The target is the RQC P-site tRNA stabilizing factor from Listeria innocua serovar 6a.

Target sequence: MATTMRLDKYLKVSRLIKRRTVAKEVAEKGRIAVNGVTAKPGTNVKSGDELVIRFGPKIVTAKIERLEENAKKEQATEMYTILKEERTDESR

Starting antibody Fv (chains H: and L:, numbered sequentially; target residues take no prefix): VH: QVQLVQSGAEVKKPGASVKLSCKASGYTFTLYIMNWVRQAPGQGLEWIGRIQIQNDYTSYAQKFQGRATLTADESTSTAYMELSSLRSEDTAVYFCAREQTRSTHHYFDYWGQGTLVTVSS VL: DIQMTQSPSSLSASVGDRVTITCRASQSISDRLNWYQQKPGKAPKLLIYAASSLQSGVPSRFSGSGSGTDFTLTISSLQPEDFATYYCQQSDIYGSTFGQGTKVEIK

Here is the predicted structure of the unmutated complex.
Amino acid sequence: MATTMRLDKYLKVSRLIKRRTVAKEVAEKGRIAVNGVTAKPGTNVKSGDELVIRFGPKIVTAKIERLEENAKKEQATEMYTILKEERTDESR
Amino acid sequence: QVQLVQSGAEVKKPGASVKLSCKASGYTFTLYIMNWVRQAPGQGLEWIGRIQIQNDYTSYAQKFQGRATLTADESTSTAYMELSSLRSEDTAVYFCAREQTRSTHHYFDYWGQGTLVTVSS
Amino acid sequence: DIQMTQSPSSLSASVGDRVTITCRASQSISDRLNWYQQKPGKAPKLLIYAASSLQSGVPSRFSGSGSGTDFTLTISSLQPEDFATYYCQQSDIYGSTFGQGTKVEIK
């Protein structure tokens, strides 16, 4: 059982971002903050970390629940909890 | 505000199929699981199955394996349930319900209004 | 399949009464048990998740307890709006099972 995992691997295994091309783009373009700090694909994450992910006009905040390198497809949703969702185009 | 709006009531004959819809709004559809639950008149709640939208993984109660099919359309944020080979026992209100997951805990925090399906000659 | 058995199947109570409803699983489910309230013609409403966690917006007179196979929903002082049918539910990544329900009626 890993105590940390690279952000890019975590996104892949958890399927938190469904489309592979979107996940790659979001990670490479610095659109993810880990505990309030802009992260890179190689940033290590751990259980309890808070991810803030920008999907264009949508901002999703998620908590990392569990790190599983070999998670089965059905277990992916147990790796995170969605804490809140916001839209930047609704704040006016 | 999370909303699940279901399609209208259906009247079917035995042997037919029905396909029900559940349109989600107020949240990111692909990040959650959608469940289907039915309730025959005067009876309790019966789980049919669920679909993990993010990976299209489905699972079904044994009773419905082979008869129920769950699908989803991301572009319209709509989940679907199809039930084939209908019989009078399938007369029920069918609910969709969003599943929230917190670690190993799974619970249905928002429900649609229900769709009555009546199967009669 | 895990079987969920509620008792009683119905009960009559007065406003202000303390009401308890029990739910038993056919095998240990740890704390993976939820409680729902349903009024006639309406969708169920989540009350309790993870055996004892109160859902946001649910009055504090509702509480849940238990782990393993035996679980209890308690309403500390019954209110007029609490007359309804209550369901327990086990749920995990493999599926879900509801209890048969407990109808709480006006005495």
């Amino acid at each position: 059982m890993a105590t940390t995992m690279r952000l890019d691997k975590y996104l892949k295994v958890s399927r938190l971002i469904k489309r592979r091309t979107v996940a790659k783009e979001v990670a490479e373009k610095g659109r993810i903050a880990v505990n309030g700090v802009t992260a890179k694909p190689g940033t290590n994450v751990k259980s309890g970390d808070e991810l803030v992910i920008r999907f264009g006009p949508k901002i999703v905040t998620a908590k990392i629940e569990r790190l599983e390198e070999n998670a089965k497809k059905e277990q992916a949703t147990e790796m995170y909890t969605i804490l809140k969702e916001e839209r930047t185009d609704e704040s006016r | 505000q999370v909303q699940l709006v279901q399609s209208g009531a259906e009247v079917k004959k035995p042997g037919a199929s029905v396909k029900l819809s559940c349109k989600a709004s107020g949240y990111t559809f692909t990040l959650y699981i959608m469940n289907w639950v039915r309730q025959a008149p005067g009876q309790g709640l019966e789980w049919i199955g669920r679909i993990q939208i993010q990976n299209d993984y489905t699972s079904y109660a044994q009773k419905f394996q082979g008869r129920a099919t769950l699908t989803a359309d991301e572009s319209t944020s709509t989940a679907y349930m199809e039930l084939s080979s209908l019989r009078s026992e399938d007369t029920a209100v069918y609910f969709c319900a969003r599943e929230q997951t917190r670690s190993t805990h799974h619970y249905f925090d928002y429900w649609g209004q229900g769709t009555l399906v009546t199967v009669s000659s | 399949d895990i079987q969920m058995t509620q008792s009683p199947s119905s009960l009559s109570a007065s406003v202000g009464d303390r009401v308890t409803i029990t739910c038993r699983a056919s095998q240990s489910i740890s704390d993976r048990l939820n409680w729902y309230q349903q009024k006639p013609g309406k969708a169920p409403k989540l009350l309790i998740y993870a055996a004892s966690s109160l859902q946001s917006g649910v009055p504090s007179r509702f509480s849940g307890s238990g782990s393993g196979t035996d679980f209890t929903l308690t309403i500390s002082s019954l209110q007029p709006e609490d007359f309804a049918t209550y369901y327990c539910q086990q749920s995990d990544i493999y599926g879900s099972t509801f209890g048969q329900g407990t109808k709480v009626e006006i005495k």

All structures and binding effects here are computed predictions, with no experimental measurements behind them.

Step 1 makes two edits in CDR-H3, H:T101->G and H:S103->D. The threonine rests against E78 and makes a backbone hydrogen bond to T81, while the serine touches E65. The pair is inferior by the score, and the starting design remains the incumbent. The variant cannot be placed reliably on the target. Possibly glycine gives up useful packing, or aspartate is repelled by E65.

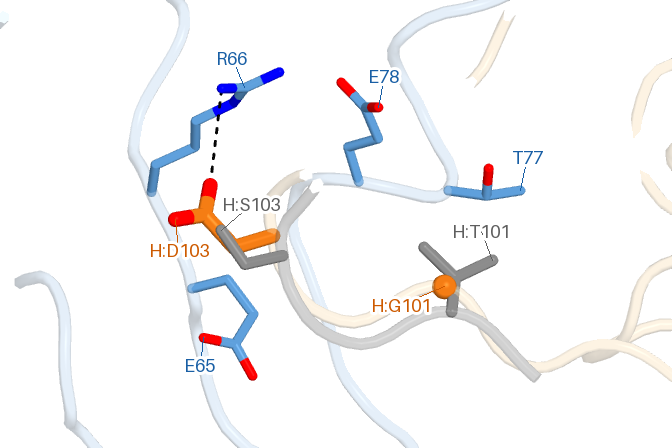
H:T101->G and H:S103->D near E65, T77 and E78, with old side chains gray, new ones orange and target residues blue. Dashes in these pictures mark polar contacts in a single prediction; the text counts only contacts that most of the models share.

Step 2 combines H:T101->G with H:Y57->R, replacing a CDR-H2 tyrosine that lies against E74. Predicted binding is sharply reduced. Again the pose is uncertain, so there is no telling whether arginine pairs with E74. Suspicion falls on the glycine common to both steps, though it is never tested alone.

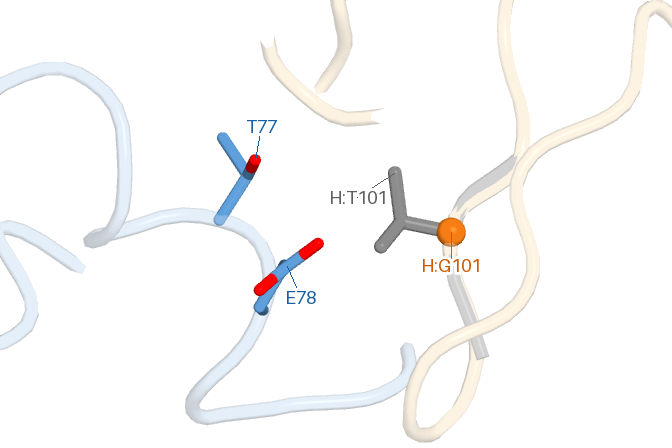
H:T101->G by T77 and E78, with the variant overlaid on the earlier design's pose.

Step 3 tries H:T28->F in CDR-H1 and L:I93->P in CDR-L3. The threonine hydrogen-bonds to E85 through both backbone and side chain, and the isoleucine contacts E78. This design is far superior by the score and becomes the incumbent. The phenylalanine keeps the backbone bond and spreads over K58, V60, E85, E86 and R87, while the proline reaches E74, Q75 and E78. H:L31 and H:Y32 also settle against E85. Long charged side chains have greasy stems, and together with V60 these plausibly make a good bed for a ring, although the proline may share the credit.

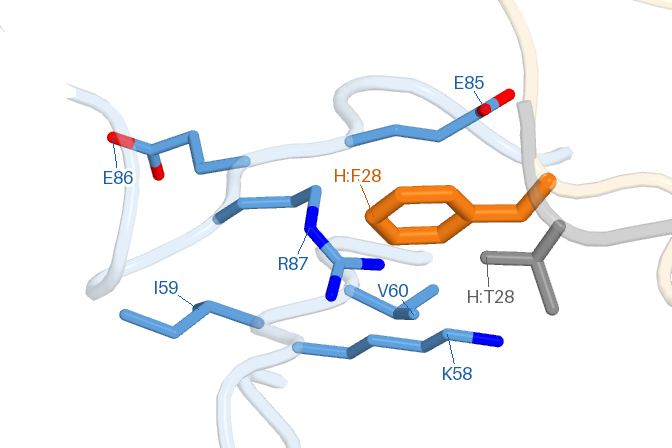
H:T28->F among K58, V60, E85, E86 and R87.

In step 4 the edits are H:Y27->F, at a residue that only grazes E85, and L:Y94->Q, at one that leans on E74. Predicted binding is essentially unchanged, so the incumbent stays. The phenylalanine is as peripheral as its predecessor, and the glutamine hardly reaches E74. Apparently neither the heavy-chain hydroxyl nor the light-chain ring contributes much.

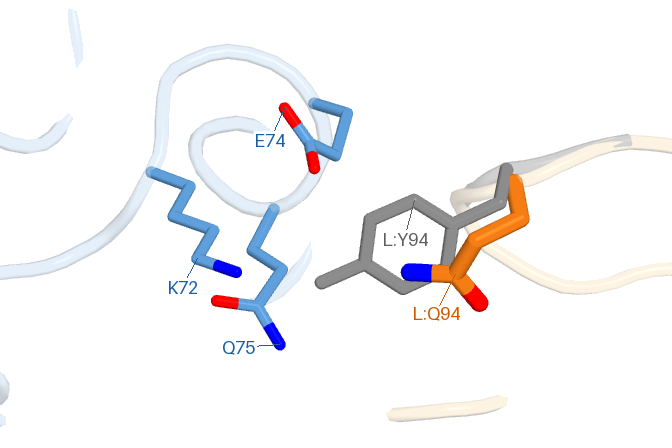
L:Y94->Q near K72, E74 and Q75.

Step 5 brings H:S103->G, L:P93->T and L:Y94->K. Beforehand, the serine touches E65, the proline E74, Q75 and E78, and the tyrosine E74. Together they are expected to help, and all three pass into the new incumbent. The threonine covers the same residues as proline, while glycine and lysine only skim the target. The contacts don't explain the gain. Glycine might let CDR-H3 relax, and lysine might suit the acidic surroundings, but no salt bridge appears.

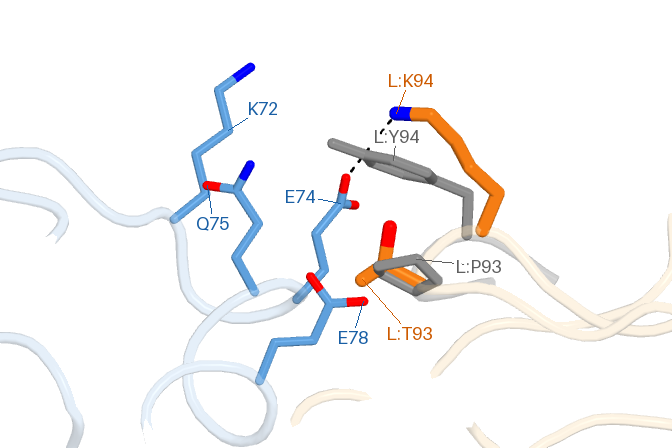
L:P93->T and L:Y94->K beside E74, Q75 and E78.

Step 6 is the single edit L:T93->I, restoring the starting residue where threonine meets E74, Q75 and E78. The two are about level by the score, and threonine stays. Isoleucine retains E74 and E78 but lets go of Q75. Since it does just as well here, the gain in step 3 probably owes more to H:F28.

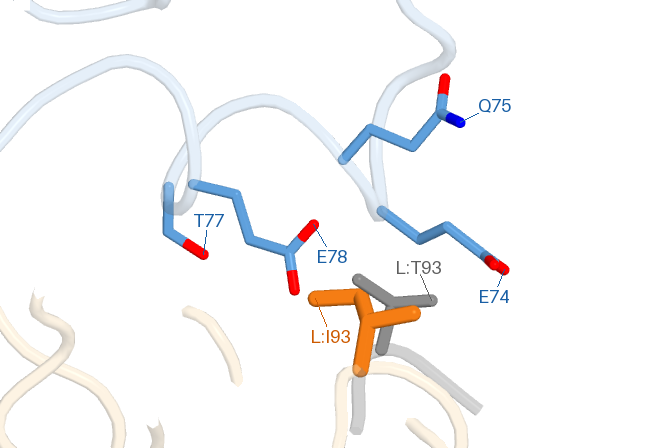
L:T93->I next to E74, Q75, T77 and E78.

Step 7 tests H:Y27->H, H:F28->Y and H:R102->V. The first position brushes E85, the second covers the patch from K58 and V60 to R87, and the third lies on T81. Predicted binding is reduced. Histidine and valine keep the old contacts, whereas the new tyrosine trades packing on E86 and R87 for a hydrogen bond to the E86 backbone. That may be a poor trade, but any of the three edits could be responsible.

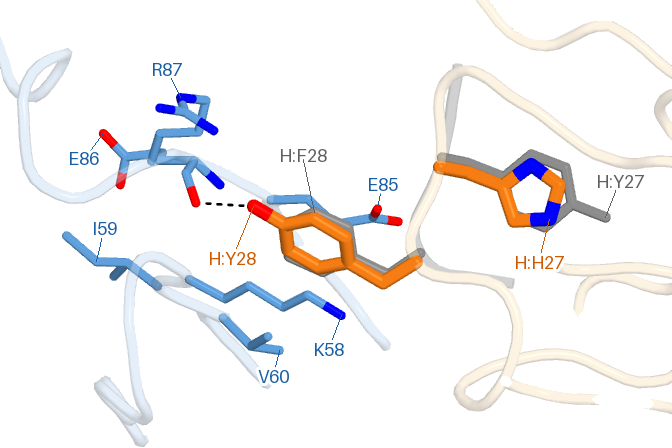
H:F28->Y and H:Y27->H near K58, V60 and E85 to R87.

Step 8 pairs H:Y32->F with L:K94->G. The tyrosine both packs against E85 and hydrogen-bonds to it, while the lysine is only just in reach of E74. The result is inferior to the incumbent by the score. Phenylalanine touches I82 and E85 but has no hydroxyl to offer the carboxylate, glycine makes no lasting contact, and H:T101 slips off T77. The missing hydrogen bond is the likeliest cost, though glycine could also loosen CDR-L3.

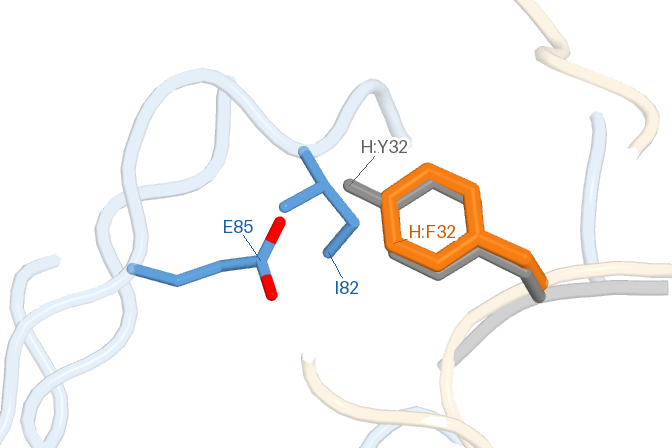
H:Y32->F beside I82 and E85.

Step 9 takes H:F28->Y with H:N55->I and L:T93->S. The phenylalanine is on its patch around V60, the asparagine sits loosely near R15, K73 and A76, and the threonine meets E74, Q75 and E78. Predicted binding hardly moves, and nothing is kept. Tyrosine behaves as in step 7, isoleucine packs against R15 and K73, and serine loses E78. H:Q52 and H:Y57 also drop their hydrogen bonds to E74. Gains and losses may cancel, and tyrosine at H:28 is evidently tolerable in some company.

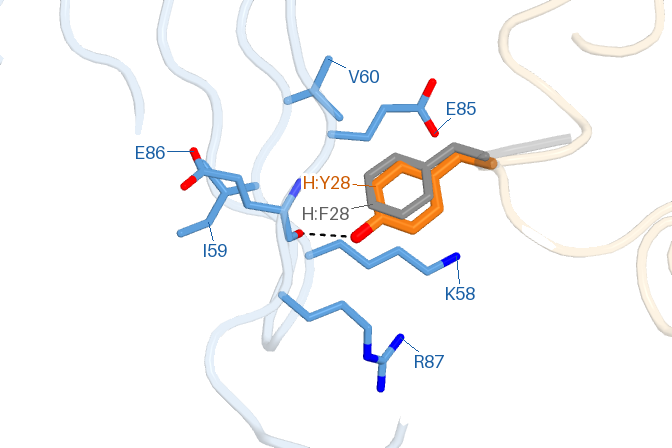
H:F28->Y with K58, V60 and E85 to R87.

Step 10 introduces H:T101->Q, where threonine nestles against T77 and E78 in the target's helix, and L:K94->H, on the fringe of E74. This is expected to hurt considerably. Yet glutamine keeps the packing and adds hydrogen bonds to the side chain and backbone of T77, while histidine stays marginal, so the contacts offer little explanation. Taken with the glycine variants, this suggests that H:101 suits a compact, branched residue, and that a long flexible one is costly to fit.

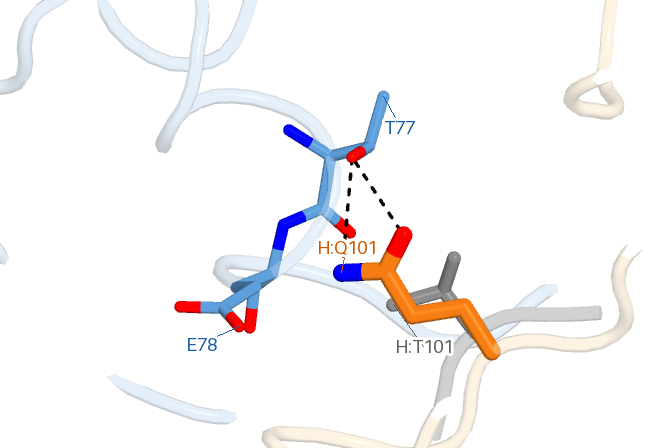
H:T101->Q against T77 and E78.

Step 11 consists of H:Y32->H, H:Q52->G and H:R102->E. The tyrosine bonds to E85, the glutamine bonds to the backbone of K73 and E74, and the arginine rests on T81. By the score it is roughly a tie, leaving the incumbent in place. Histidine preserves both the bond and the packing at E85, consistent with a need for a ring that can donate a hydrogen bond. Glycine loses contact, but H:N55 picks up the K73 backbone, perhaps compensating. Glutamate still lies on T81, so charge at H:102 seems to matter little.

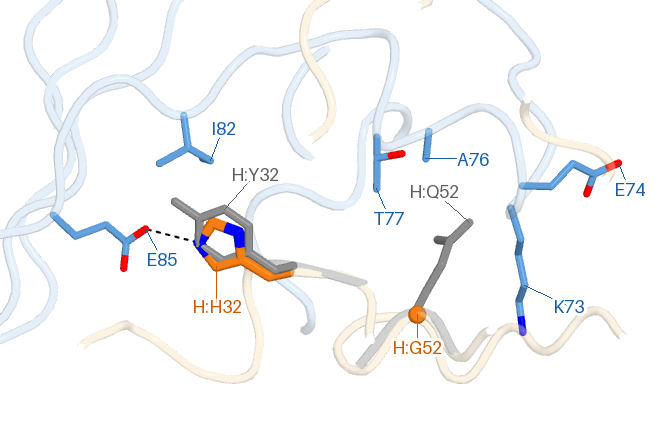
H:Y32->H and H:Q52->G with K73, E74, T77, I82 and E85.

Step 12 applies H:F28->L and H:Y32->T to the two rings flanking E85, the first of which also covers K58, V60, E86 and R87. Predicted binding falls steeply. Leucine retains only K58 and the backbone bond to E85, and threonine has no stable contact. H:L31 gains a contact with L16, but the smaller side chains probably leave too much of the strand surface uncovered. How the loss divides between them is unknown.

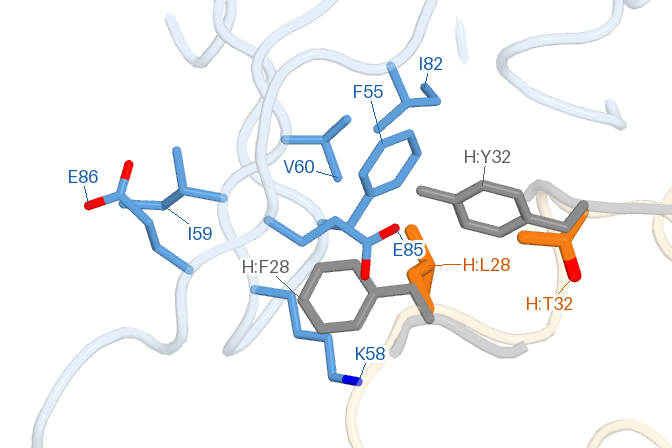
H:F28->L and H:Y32->T near K58, V60, I82 and E85.

Step 13 changes one CDR-H3 residue, H:Q100->Y, where glutamine scarcely touches I82. Predicted binding is improved, and this becomes the incumbent. The tyrosine lies against T81 and hydrogen-bonds to the backbone of I82, and neighboring H:T101 gains a bond to T77. Here the credit belongs to one edit. A rigid ring with a polar tip likely suits an exposed strand because it covers surface while satisfying a backbone group.

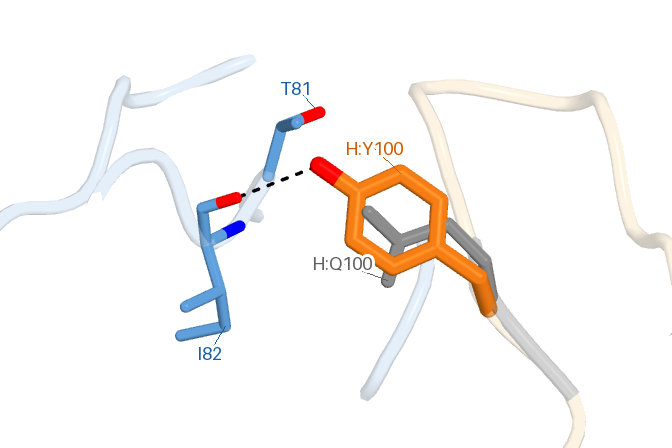
H:Q100->Y alongside T81 and I82.

Step 14 combines H:I33->T, L:T93->P and L:K94->S. The isoleucine packs against T77, the threonine against E74, Q75 and E78, and the lysine brushes E74. There is no appreciable difference by the score, and the edits are dropped. The new threonine largely withdraws from T77 and H:T101 loses its bond there, but H:Q52 moves into contact. The light-chain contacts stay as they were. With both light positions this forgiving, H:G103 looks the more plausible source of the gain in step 5.

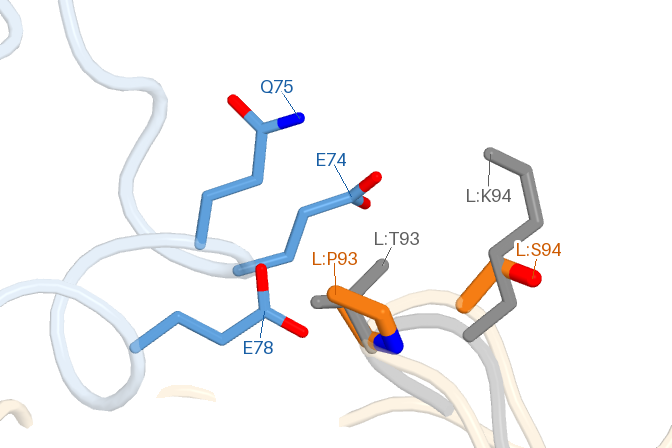
L:T93->P and L:K94->S by E74, Q75 and E78.

Step 15 repeats H:I33->T at the T77 contact and adds H:Q54->N. This CDR-H2 glutamine hydrogen-bonds to the backbone of R15 and L16 and leans on K18. Predicted binding is about the same, so the incumbent holds. The shorter asparagine keeps only the R15 bond, and H:Q52 again fills in at T77. An amide that still reaches this target loop appears to be enough.

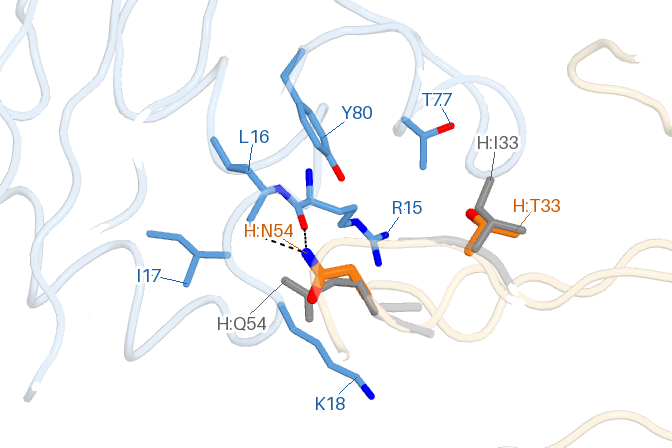
H:Q54->N and H:I33->T near R15, L16, K18 and T77.

Step 16 puts H:F28->Y, on the patch around V60, together with H:Q54->E, at the glutamine bonded to R15 and L16. The variant is markedly inferior by the score. Tyrosine keeps most of the ring contacts and bonds to the E86 backbone. Glutamate touches R15 and K18 but forms no salt bridge and loses both backbone bonds. Since tyrosine is tolerated in step 9, glutamate is the stronger suspect: unlike an amide, it cannot donate a hydrogen bond to a backbone carbonyl, however inviting the nearby positive charges look.

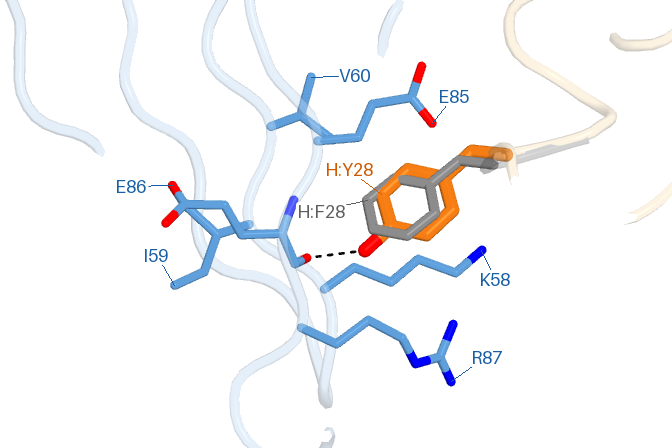
H:F28->Y amid K58, V60 and E85 to R87.

Step 17 makes H:Y27->R and H:R102->H. The tyrosine has only a glancing contact with E85, and the arginine rests on T81. The pair is expected to hurt badly. Histidine keeps T81, and the new arginine looks busy, bonding to the E85 backbone, touching E86 and R87, and forming a salt bridge with E90. However, H:F28 loses its backbone bond to E85, and H:L31 comes away from I82 and E85. The ring at H:27 may support the shape of CDR-H1, in which case the new contacts come at the expense of better ones.

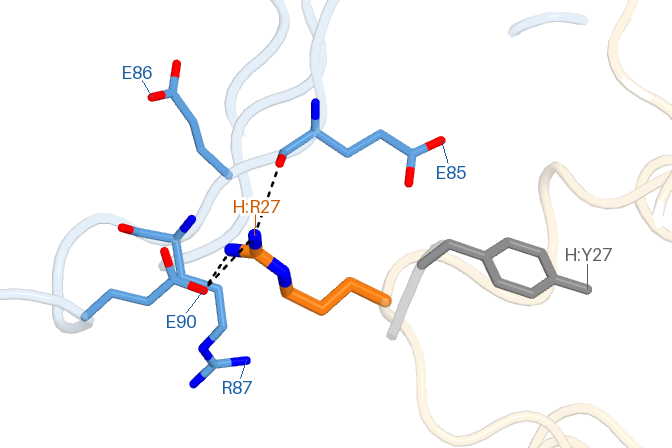
H:Y27->R with E85, E86, R87 and E90.

Step 18 tries H:F28->Q, H:Q54->W and L:T93->Y. These replace the ring over V60, the amide bonded to R15 and L16, and the threonine against E74, Q75 and E78. Predicted binding is greatly reduced, and no dependable pose emerges. Losing the ring while forcing bulk into two other sites could well disrupt the fit, but the causes cannot be separated.

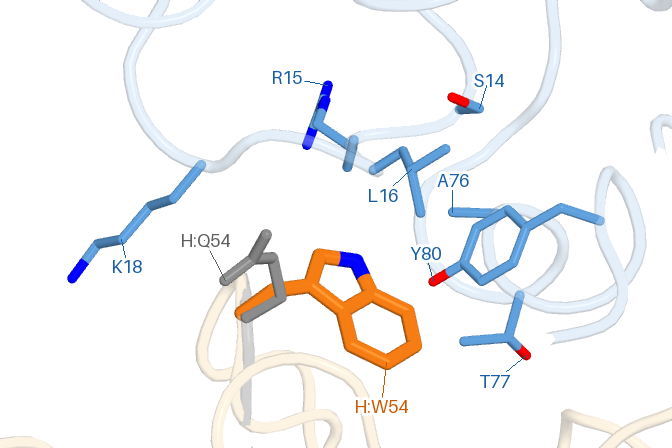
H:Q54->W near R15, L16 and K18, with the variant overlaid on the earlier design's pose.

The best design overall is the incumbent from step 13, carrying H:T28->F, H:Q100->Y, H:S103->G, L:I93->T and L:Y94->K. It is far superior to the start by the score, and its interface is modelled with confidence.

Final sequence: VH: QVQLVQSGAEVKKPGASVKLSCKASGYFFTLYIMNWVRQAPGQGLEWIGRIQIQNDYTSYAQKFQGRATLTADESTSTAYMELSSLRSEDTAVYFCAREYTRGTHHYFDYWGQGTLVTVSS VL: DIQMTQSPSSLSASVGDRVTITCRASQSISDRLNWYQQKPGKAPKLLIYAASSLQSGVPSRFSGSGSGTDFTLTISSLQPEDFATYYCQQSDTKGSTFGQGTKVEIK

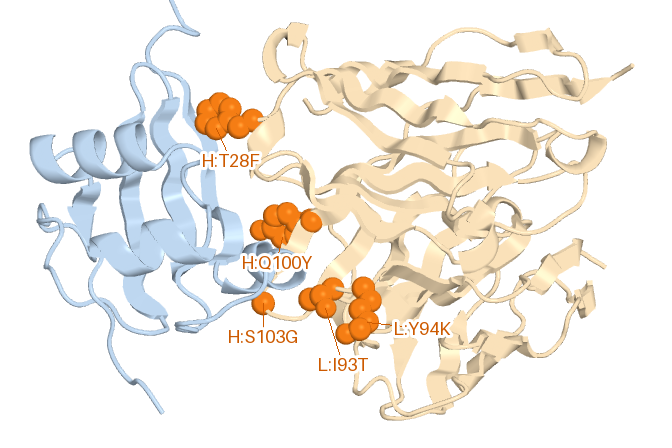
The whole final complex, with the target pale blue, the binder pale orange and side chains that differ from the start as orange spheres.

The predictions favor a binder that covers the target's strands with aromatic rings. That means phenylalanine at H:28 over K58, V60 and E85 to R87, a hydrogen-bonding ring such as tyrosine or histidine at H:32 for E85, and tyrosine at H:100 along T81 and I82, the only gain traced to a single edit. At the helix they favor a compact threonine at H:101 against T77 and E78, alongside the untested bond from H:H106 to E78. Glycine at H:103 also fits, making a backbone bond to T81 in the final model. The target's R15 to K18 loop appears to want a neutral amide at H:54, and its K18 keeps a salt bridge to the unedited framework residue H:E74.

There is more latitude at H:33, L:93 and L:94, and probably at H:102. Judging from combined edits, the things to avoid are non-aromatic residues at H:28, losing the donor at H:32, glycine or glutamine at H:101, glutamate or tryptophan at H:54, and arginine at H:27. Extra hydrogen bonds or a new salt bridge do not by themselves improve predicted binding, especially when they displace existing contacts.